# Changing a nanobody against ThiS

The target was the sulfur carrier protein ThiS from a Gemmatimonadaceae bacterium.

Target sequence: MMERAVSPDGVIPVVNGEERTVAAGSTIGDLLRELSVSADAVVVEHNREIVRDRTRLDSMVLATGDSVEIVHFVGGG

Starting nanobody, numbered sequentially along its chain: QVQLVESGGGLVQVGGSLRLSCVVSGSVEDLLLMGWYRQAPGKRREMVADIFDTGVINYAGSVKGRFTISRDNAKKTSYLQMNNVKPEDTGVYYCRLYSDGDYWGQGTQVTVSS

This is the structural model for those sequences.
Amino acid sequence: MMERAVSPDGVIPVVNGEERTVAAGSTIGDLLRELSVSADAVVVEHNREIVRDRTRLDSMVLATGDSVEIVHFVGGG
Amino acid sequence: QVQLVESGGGLVQVGGSLRLSCVVSGSVEDLLLMGWYRQAPGKRREMVADIFDTGVINYAGSVKGRFTISRDNAKKTSYLQMNNVKPEDTGVYYCRLYSDGDYWGQGTQVTVSS
């Protein structure tokens, strides 16, 4: 079930439709850095709401089940 | 209502230049991501270029070095400068806006002739 995918030291957001384990306390900004994605080169939707102020990305803590869409017309680059 | 209107399409000789414009009318919060796509007859619509509100730009490999995208936020307009055009650039060019929604223009025809 869901708990088999969750480690005690991580959370599992759904990123572009795929589950991804990140460390507990990770922000959306941390996620983008792990993916080697510049916040300036994407638009982020968090739980179906566009994050218009990119400075908030470093304060938005991820939880298991959060939906994060990283939007770019050209896939990844 | 938000509308995107392309202009500047037409006939252009191989190796020539053409400039496309896309004007956004109506109320949108931010012009977060503006782009251009194209579709040749019998082919899928493909991305050509995009430009973020931050100024970051991406190009499809097939147009890199020949096309330039730019935007004028005060005029709510994006531009696609097409230089050194090739027959494979023929198609309908659509502008796209991602903002409070995902919006498309009606398209403008570009035909490259020899």

All structures and effects on binding here came from computation, not measurement.

## Step 1: L33F + D50Y + R96Y

L33F + D50Y + R96Y made the modelled interaction much weaker than that of the starting design. All three original side chains, one from each CDR, had rested on the target's Phe73, with Leu33 also reaching its His72. The variant could not be placed reliably. Three new rings may have crowded Phe73, though no single change could be blamed.

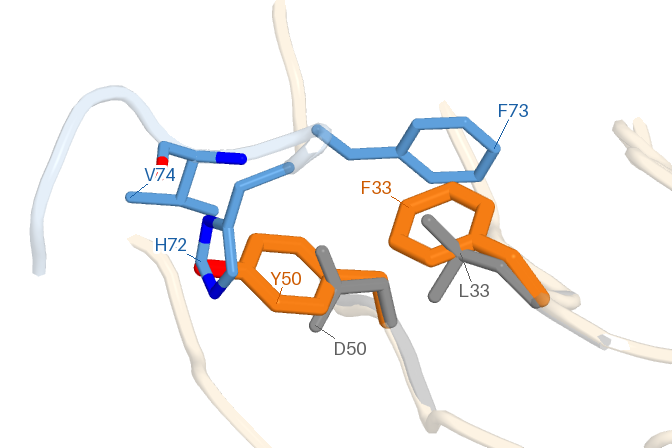
D50Y and L33F laid onto the earlier pose near target His72, Phe73 and Val74, with old side chains gray, new ones orange and target residues blue. Dashes in these pictures mark polar contacts in a single prediction; the text counts only contacts that most of the models share.

## Step 2: Y59T

With Y59T, the modelled interaction stayed about the same. Neither tyrosine nor threonine at this CDR2 position made a lasting contact with ThiS, which probably explained why the ring was dispensable. The change was not kept.

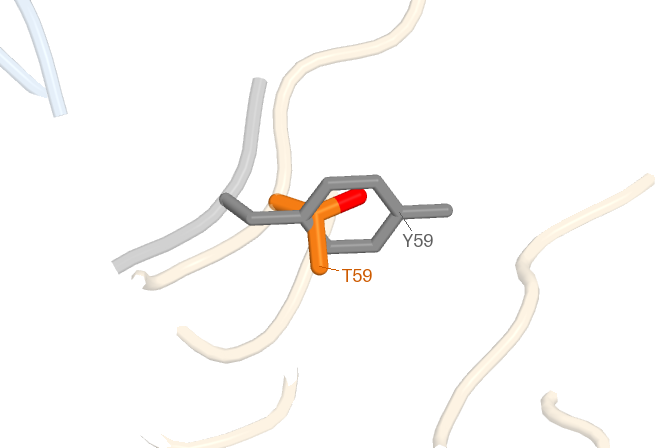
Y59T, with no target residue near enough to be drawn.

## Step 3: D50T

D50T weakened the modelled interaction. Asp50 in CDR2 had lain against the target's Phe73, and the threonine variant had no dependable pose. A side chain that branches close to the backbone may have fitted that ring less well, even though it removed a charge from beside it.

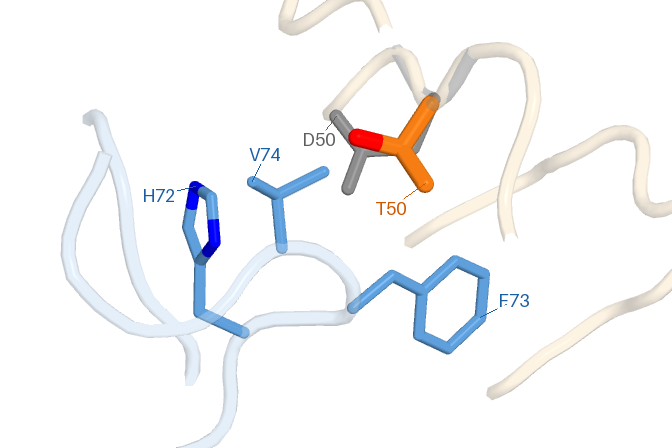
D50T laid onto the earlier pose, beside target His72, Phe73 and Val74.

## Step 4: Y98H

The modelled interaction became far weaker with Y98H. Tyr98 in CDR3 had done two jobs, covering the target's Val43, Val71 and Phe73 while hydrogen bonding to its Glu45. The variant's placement was uncertain, but a smaller, more polar histidine probably could neither fill that hydrophobic patch nor reach the carboxylate as well.

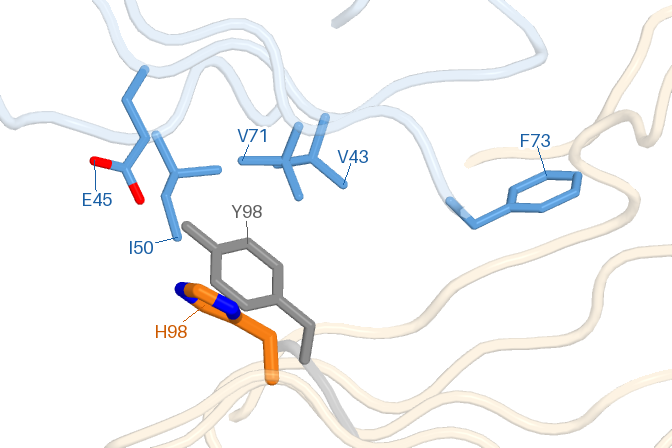
Y98H among target Val43, Glu45, Ile50, Val71 and Phe73.

## Step 5: G35F

G35F gave a weaker modelled interaction. Gly35 in CDR1 had only grazed the target's Phe73, and with phenylalanine there no convincing arrangement emerged. A glycine near an interface need not mark an empty pocket, and the ring may have displaced neighbouring binder side chains.

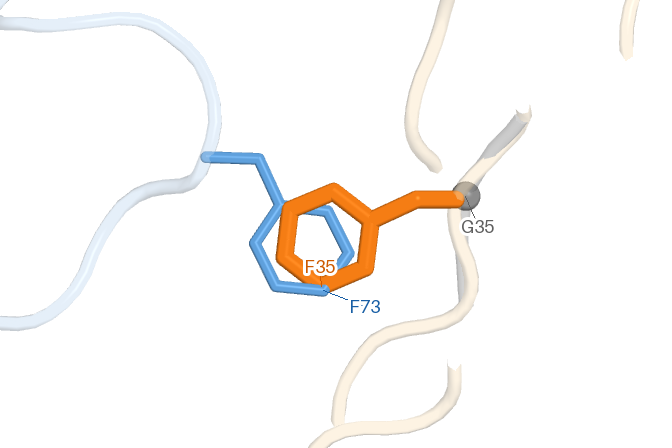
G35F superimposed on the earlier pose, next to target Phe73.

## Step 6: S99T

S99T left the modelled interaction essentially unchanged and was not carried forward. Both small hydroxyl side chains at this CDR3 position merely brushed the target's Ile50 and Arg52. The binder's Leu32 lost its contact with Ile50, at no evident overall cost.

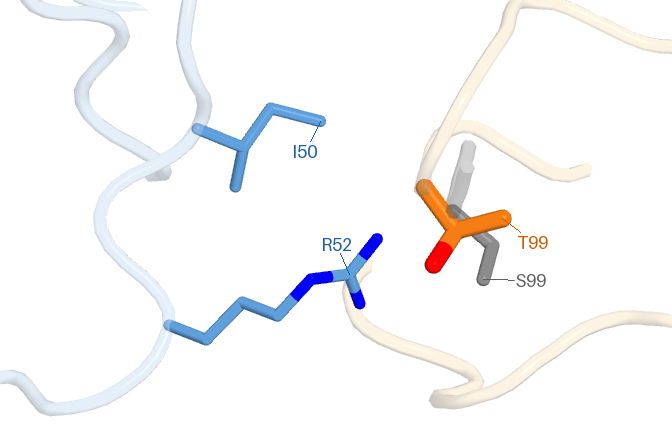
S99T near target Ile50 and Arg52.

## Step 7: D53Y

After D53Y, the modelled interaction was much weaker. Asp53 in CDR2 had formed a salt bridge with the target's Arg54, which a neutral tyrosine could not reproduce. Lost charge pairing and added bulk were both plausible causes, although the new contacts could not be established.

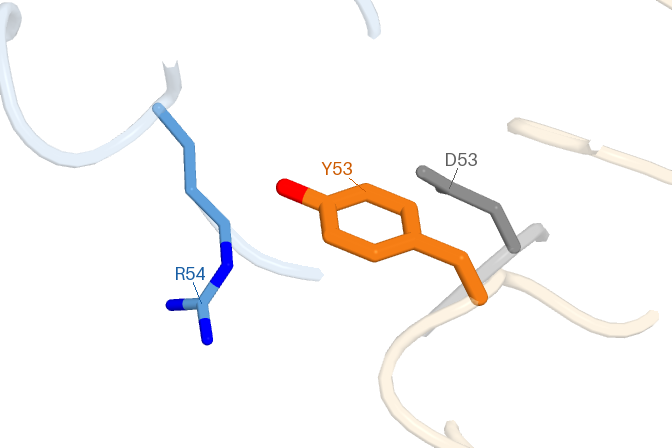
D53Y beside target Arg54.

## Step 8: Y98Q

Y98Q sharply weakened the modelled interaction and left the binder's position in doubt. Glutamine can donate a hydrogen bond, as Tyr98 did to the target's Glu45, but it has no ring to lay over Val43, Val71 and Phe73 of ThiS. Together with the histidine result, this suggested that hydrogen bonding ability alone was insufficient here.

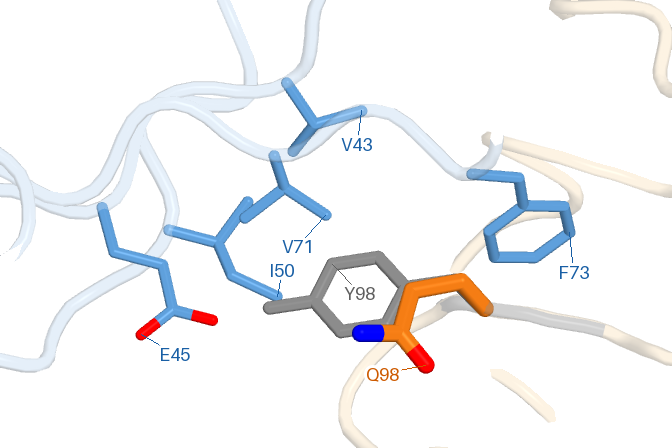
Y98Q laid onto the earlier pose, with target Val43, Glu45, Ile50, Val71 and Phe73.

## Step 9: T54Y + Y98F + S99F

Combining T54Y + Y98F + S99F made the modelled interaction far weaker. Thr54 in CDR2 had touched the target's Asp40 and Arg54 and hydrogen bonded to the Asp40 backbone. In CDR3, Phe98 lacked the hydroxyl that had engaged target Glu45, while Phe99 added bulk near target Ile50 and Arg52. With no trustworthy pose, lost hydrogen bonds could not be separated from crowding.

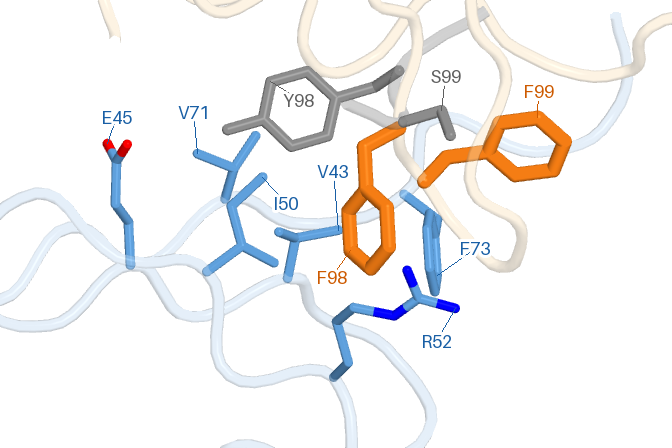
Y98F and S99F near target Val43, Glu45, Ile50, Arg52, Val71 and Phe73.

## Step 10: L33R + R96Y + S99T

L33R + R96Y + S99T also produced a much weaker modelled interaction, without a well-defined complex. The binder's Leu33 and Arg96 had both leaned on the target's Phe73. Since S99T alone had been tolerated, suspicion fell on the charge replacing a hydrophobic leucine, the rigid ring replacing a flexible arginine, or both.

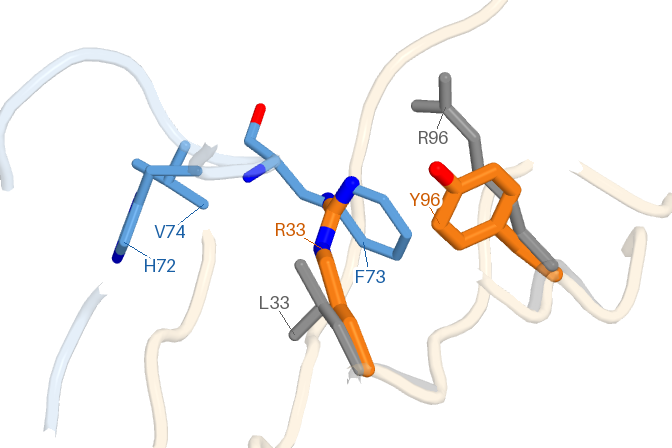
L33R and R96Y laid onto the earlier pose, by target His72, Phe73 and Val74.

## Step 11: L32I

The modelled interaction got weaker with L32I. Leu32 in CDR1 had nestled against the target's Val43 and Ile50, whereas the isoleucine variant could not be positioned with confidence. The two side chains share their size and hydrophobic character, so the location of the branch seemed to matter.

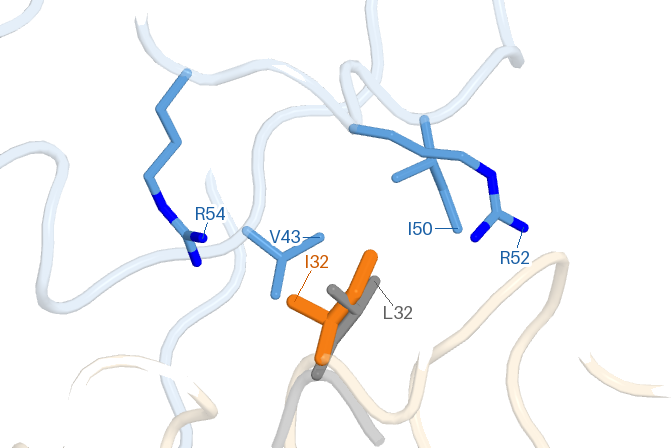
L32I with target Val43, Ile50, Arg52 and Arg54.

## Step 12: D50F

D50F made little difference to the strength of the modelled interaction. The pose shifted, and the binder's Phe50 met the target's Ala41 and Val74 as well as Phe73. Binder Tyr37 reached target Gly76, while binder Arg45 and Met47 hydrogen bonded to the target backbone at Gly76 and Gly75, respectively.

In exchange, binder Glu29 lost its packing and salt bridge with target Arg52, and binder Phe52 left target Ala41. Gains and losses apparently cancelled, and Asp50 was retained.

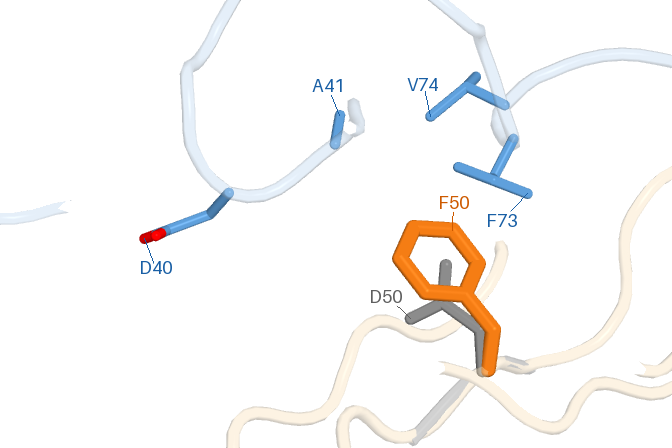
D50F with the old binder laid onto the new pose, near target Asp40, Ala41, Phe73 and Val74.

## Step 13: R96K

With R96K, the modelled interaction was about as strong as before. The pose, however, was different: Arg96 in CDR3 had rested on the target's Phe73, whereas Lys96 hydrogen bonded to the target's Ser36 and Glu34 backbone. This therefore said little about lysine at the original site. The starting design remained the running best.

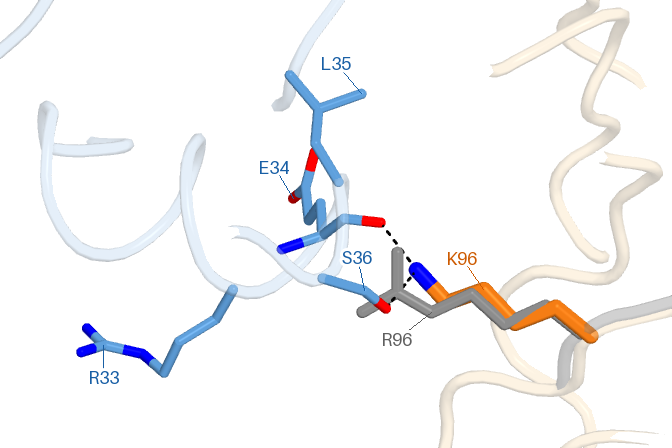
R96K with the old binder laid onto the new pose, beside target Arg33, Glu34, Leu35 and Ser36.

## Step 14: F52Y

F52Y strengthened the modelled interaction and became the running best. Phe52 in CDR2 had covered the target's Ala41, Val42, Val43 and His72. Tyrosine kept all but His72 and added a hydrogen bond to the Ala41 backbone, while binder Tyr37 gained one to the backbone of target Val74. The likely benefit was a ring that preserved the hydrophobic fit while its hydroxyl satisfied a nearby backbone group.

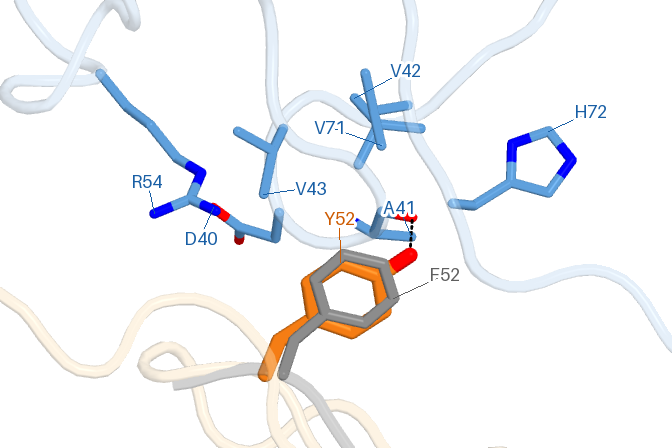
F52Y among target residues including Ala41, Val42, Val43 and His72.

## Step 15: S99E

Adding S99E to the new running best made the modelled interaction weaker, so the variant was set aside. Where serine had skimmed the target's Ile50 and Arg52, glutamate formed a salt bridge with Arg52. However, the hydrogen bond from binder Tyr37 to target Val74 disappeared, and the new charge pair may not have repaid that loss.

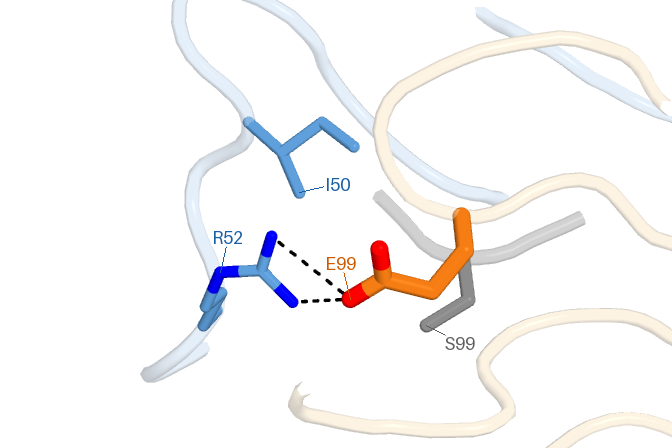
S99E beside target Ile50 and Arg52.

## Step 16: L32W

L32W left the modelled interaction far weaker, with no credible placement of the binder. Tryptophan was probably too large for the space leucine had occupied against the target's Val43 and Ile50. As with isoleucine, being hydrophobic did not appear to be enough.

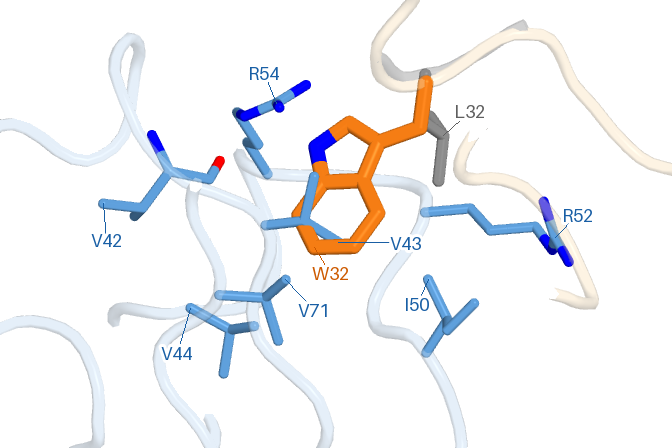
L32W laid onto the earlier pose, near target residues including Val43, Ile50, Arg52 and Arg54.

## Step 17: E29Y + M34V + S99E

The modelled interaction grew stronger with E29Y + M34V + S99E, and all three joined the running best. In CDR1, Tyr29 stayed against the target's Arg52 but gave up the salt bridge, which Glu99 now supplied from CDR3. Binder Val34, like the methionine, had only marginal contact with target Phe73. Binder Tyr98 gained packing against target Glu45, while binder Tyr37 lost its hold on target Phe73 and Val74.

Because S99E alone had been unfavorable, context evidently mattered. Removing the binder's Glu29 may have eased competition among acids around the arginine, but the contributions of E29Y and M34V were not isolated.

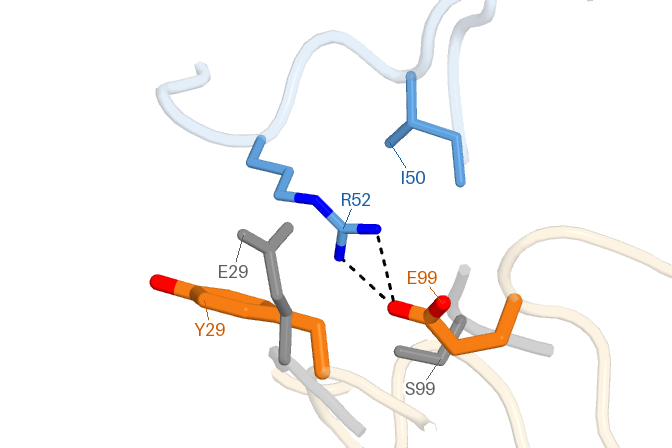
S99E and E29Y around target Ile50 and Arg52.

## Step 18: D30G

D30G made the modelled interaction stronger and was carried forward. Asp30 in CDR1 had paired with the target's Arg52 in the starting design, but by now it had no persistent contact, and neither did glycine. Instead, Asp100 in CDR3 gained a salt bridge with Arg52. The effect was presumably indirect, through removal of a surplus negative charge or greater freedom in the loop backbone.

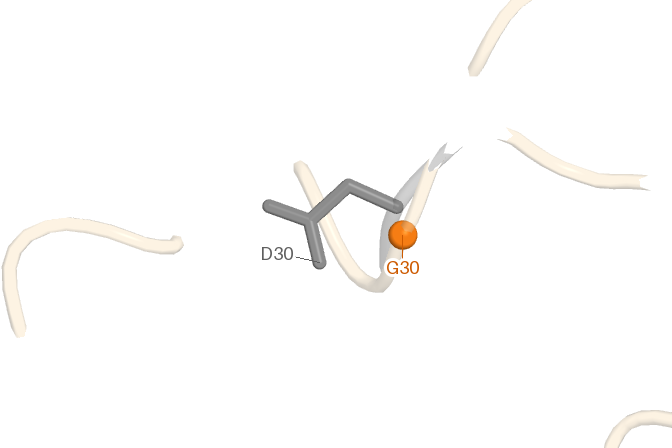
D30G, with no target residue close enough to appear.

## Step 19: Y29F + D50G + V56F

Y29F + D50G + V56F greatly weakened the modelled interaction and was not kept. The binder's Phe29 still met target Arg52, and Phe56 in CDR2 still met target Asp40 and Ala41, but Gly50 lost the contact with target Phe73. Binder Met47 now lay against that ring, while binder Tyr52 traded target Val43 for His72 and a hydrogen bond to the Phe73 backbone. Emptying position 50 may have unsettled the packing, although the other two changes could also have contributed.

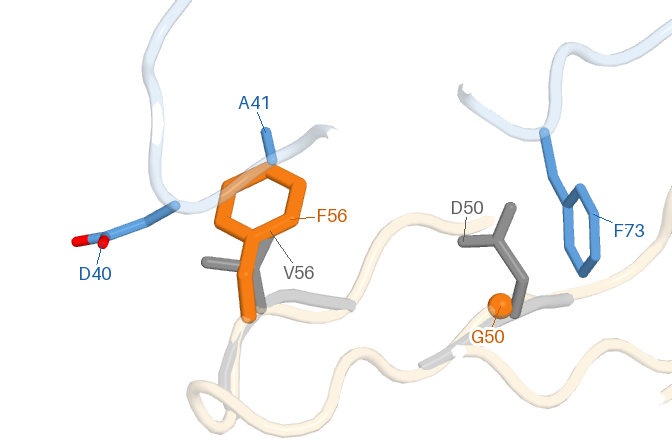
V56F and D50G near target Asp40, Ala41 and Phe73.

## The resulting design

The overall best came from step 18 and carried E29Y + D30G + M34V + F52Y + S99E. Its modelled interaction was much stronger than that of the starting nanobody, and its interface was predicted with moderate confidence.

Final sequence: QVQLVESGGGLVQVGGSLRLSCVVSGSVYGLLLVGWYRQAPGKRREMVADIYDTGVINYAGSVKGRFTISRDNAKKTSYLQMNNVKPEDTGVYYCRLYEDGDYWGQGTQVTVSS

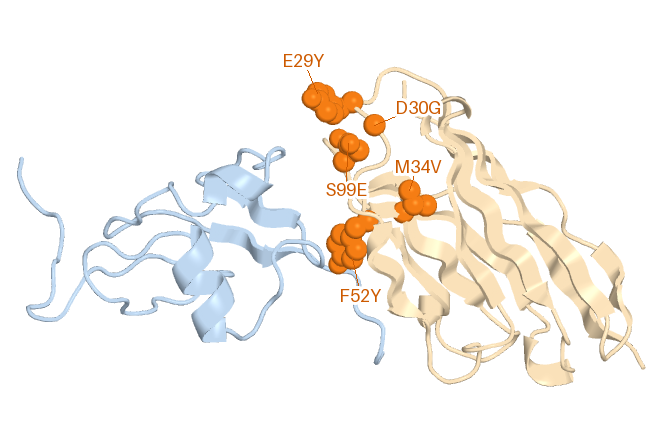
The whole final complex, with ThiS pale blue, the nanobody pale orange and side chains that differ from the start as orange spheres.

## What the predictions favored against ThiS

The predictions favored closely fitted side chains over the target's hydrophobic surface. On the binder, that meant Leu32 against target Val43 and Ile50, with Leu33, Asp50 and Arg96 surrounding target Phe73. Tyrosine suited positions 52 and 98, where it combined ring packing with a hydrogen bond, to the target's Ala41 backbone and Glu45, respectively.

Around this core, they favored well-placed polar partners. Binder Asp53 paired with target Arg54, and the small Thr54 bonded to the target's Asp40 backbone, with binder Val56 packed alongside. Target Arg52 was best served by the binder's Tyr29, Glu99 and Asp100, with the acids at positions 29 and 30 removed. Simply adding another acid there did not help.

The predictions argued against reshaping the binder's Leu32, replacing Tyr98 with smaller polar residues, exchanging Asp53 for tyrosine, or putting a ring at Gly35. Position 50 accepted phenylalanine with a shifted pose but did worse with threonine. Every combination that introduced several aromatic residues at once gave a much weaker modelled interaction, so the favored binder kept its existing hydrophobic fit and refined the hydrogen bonds and charges around it.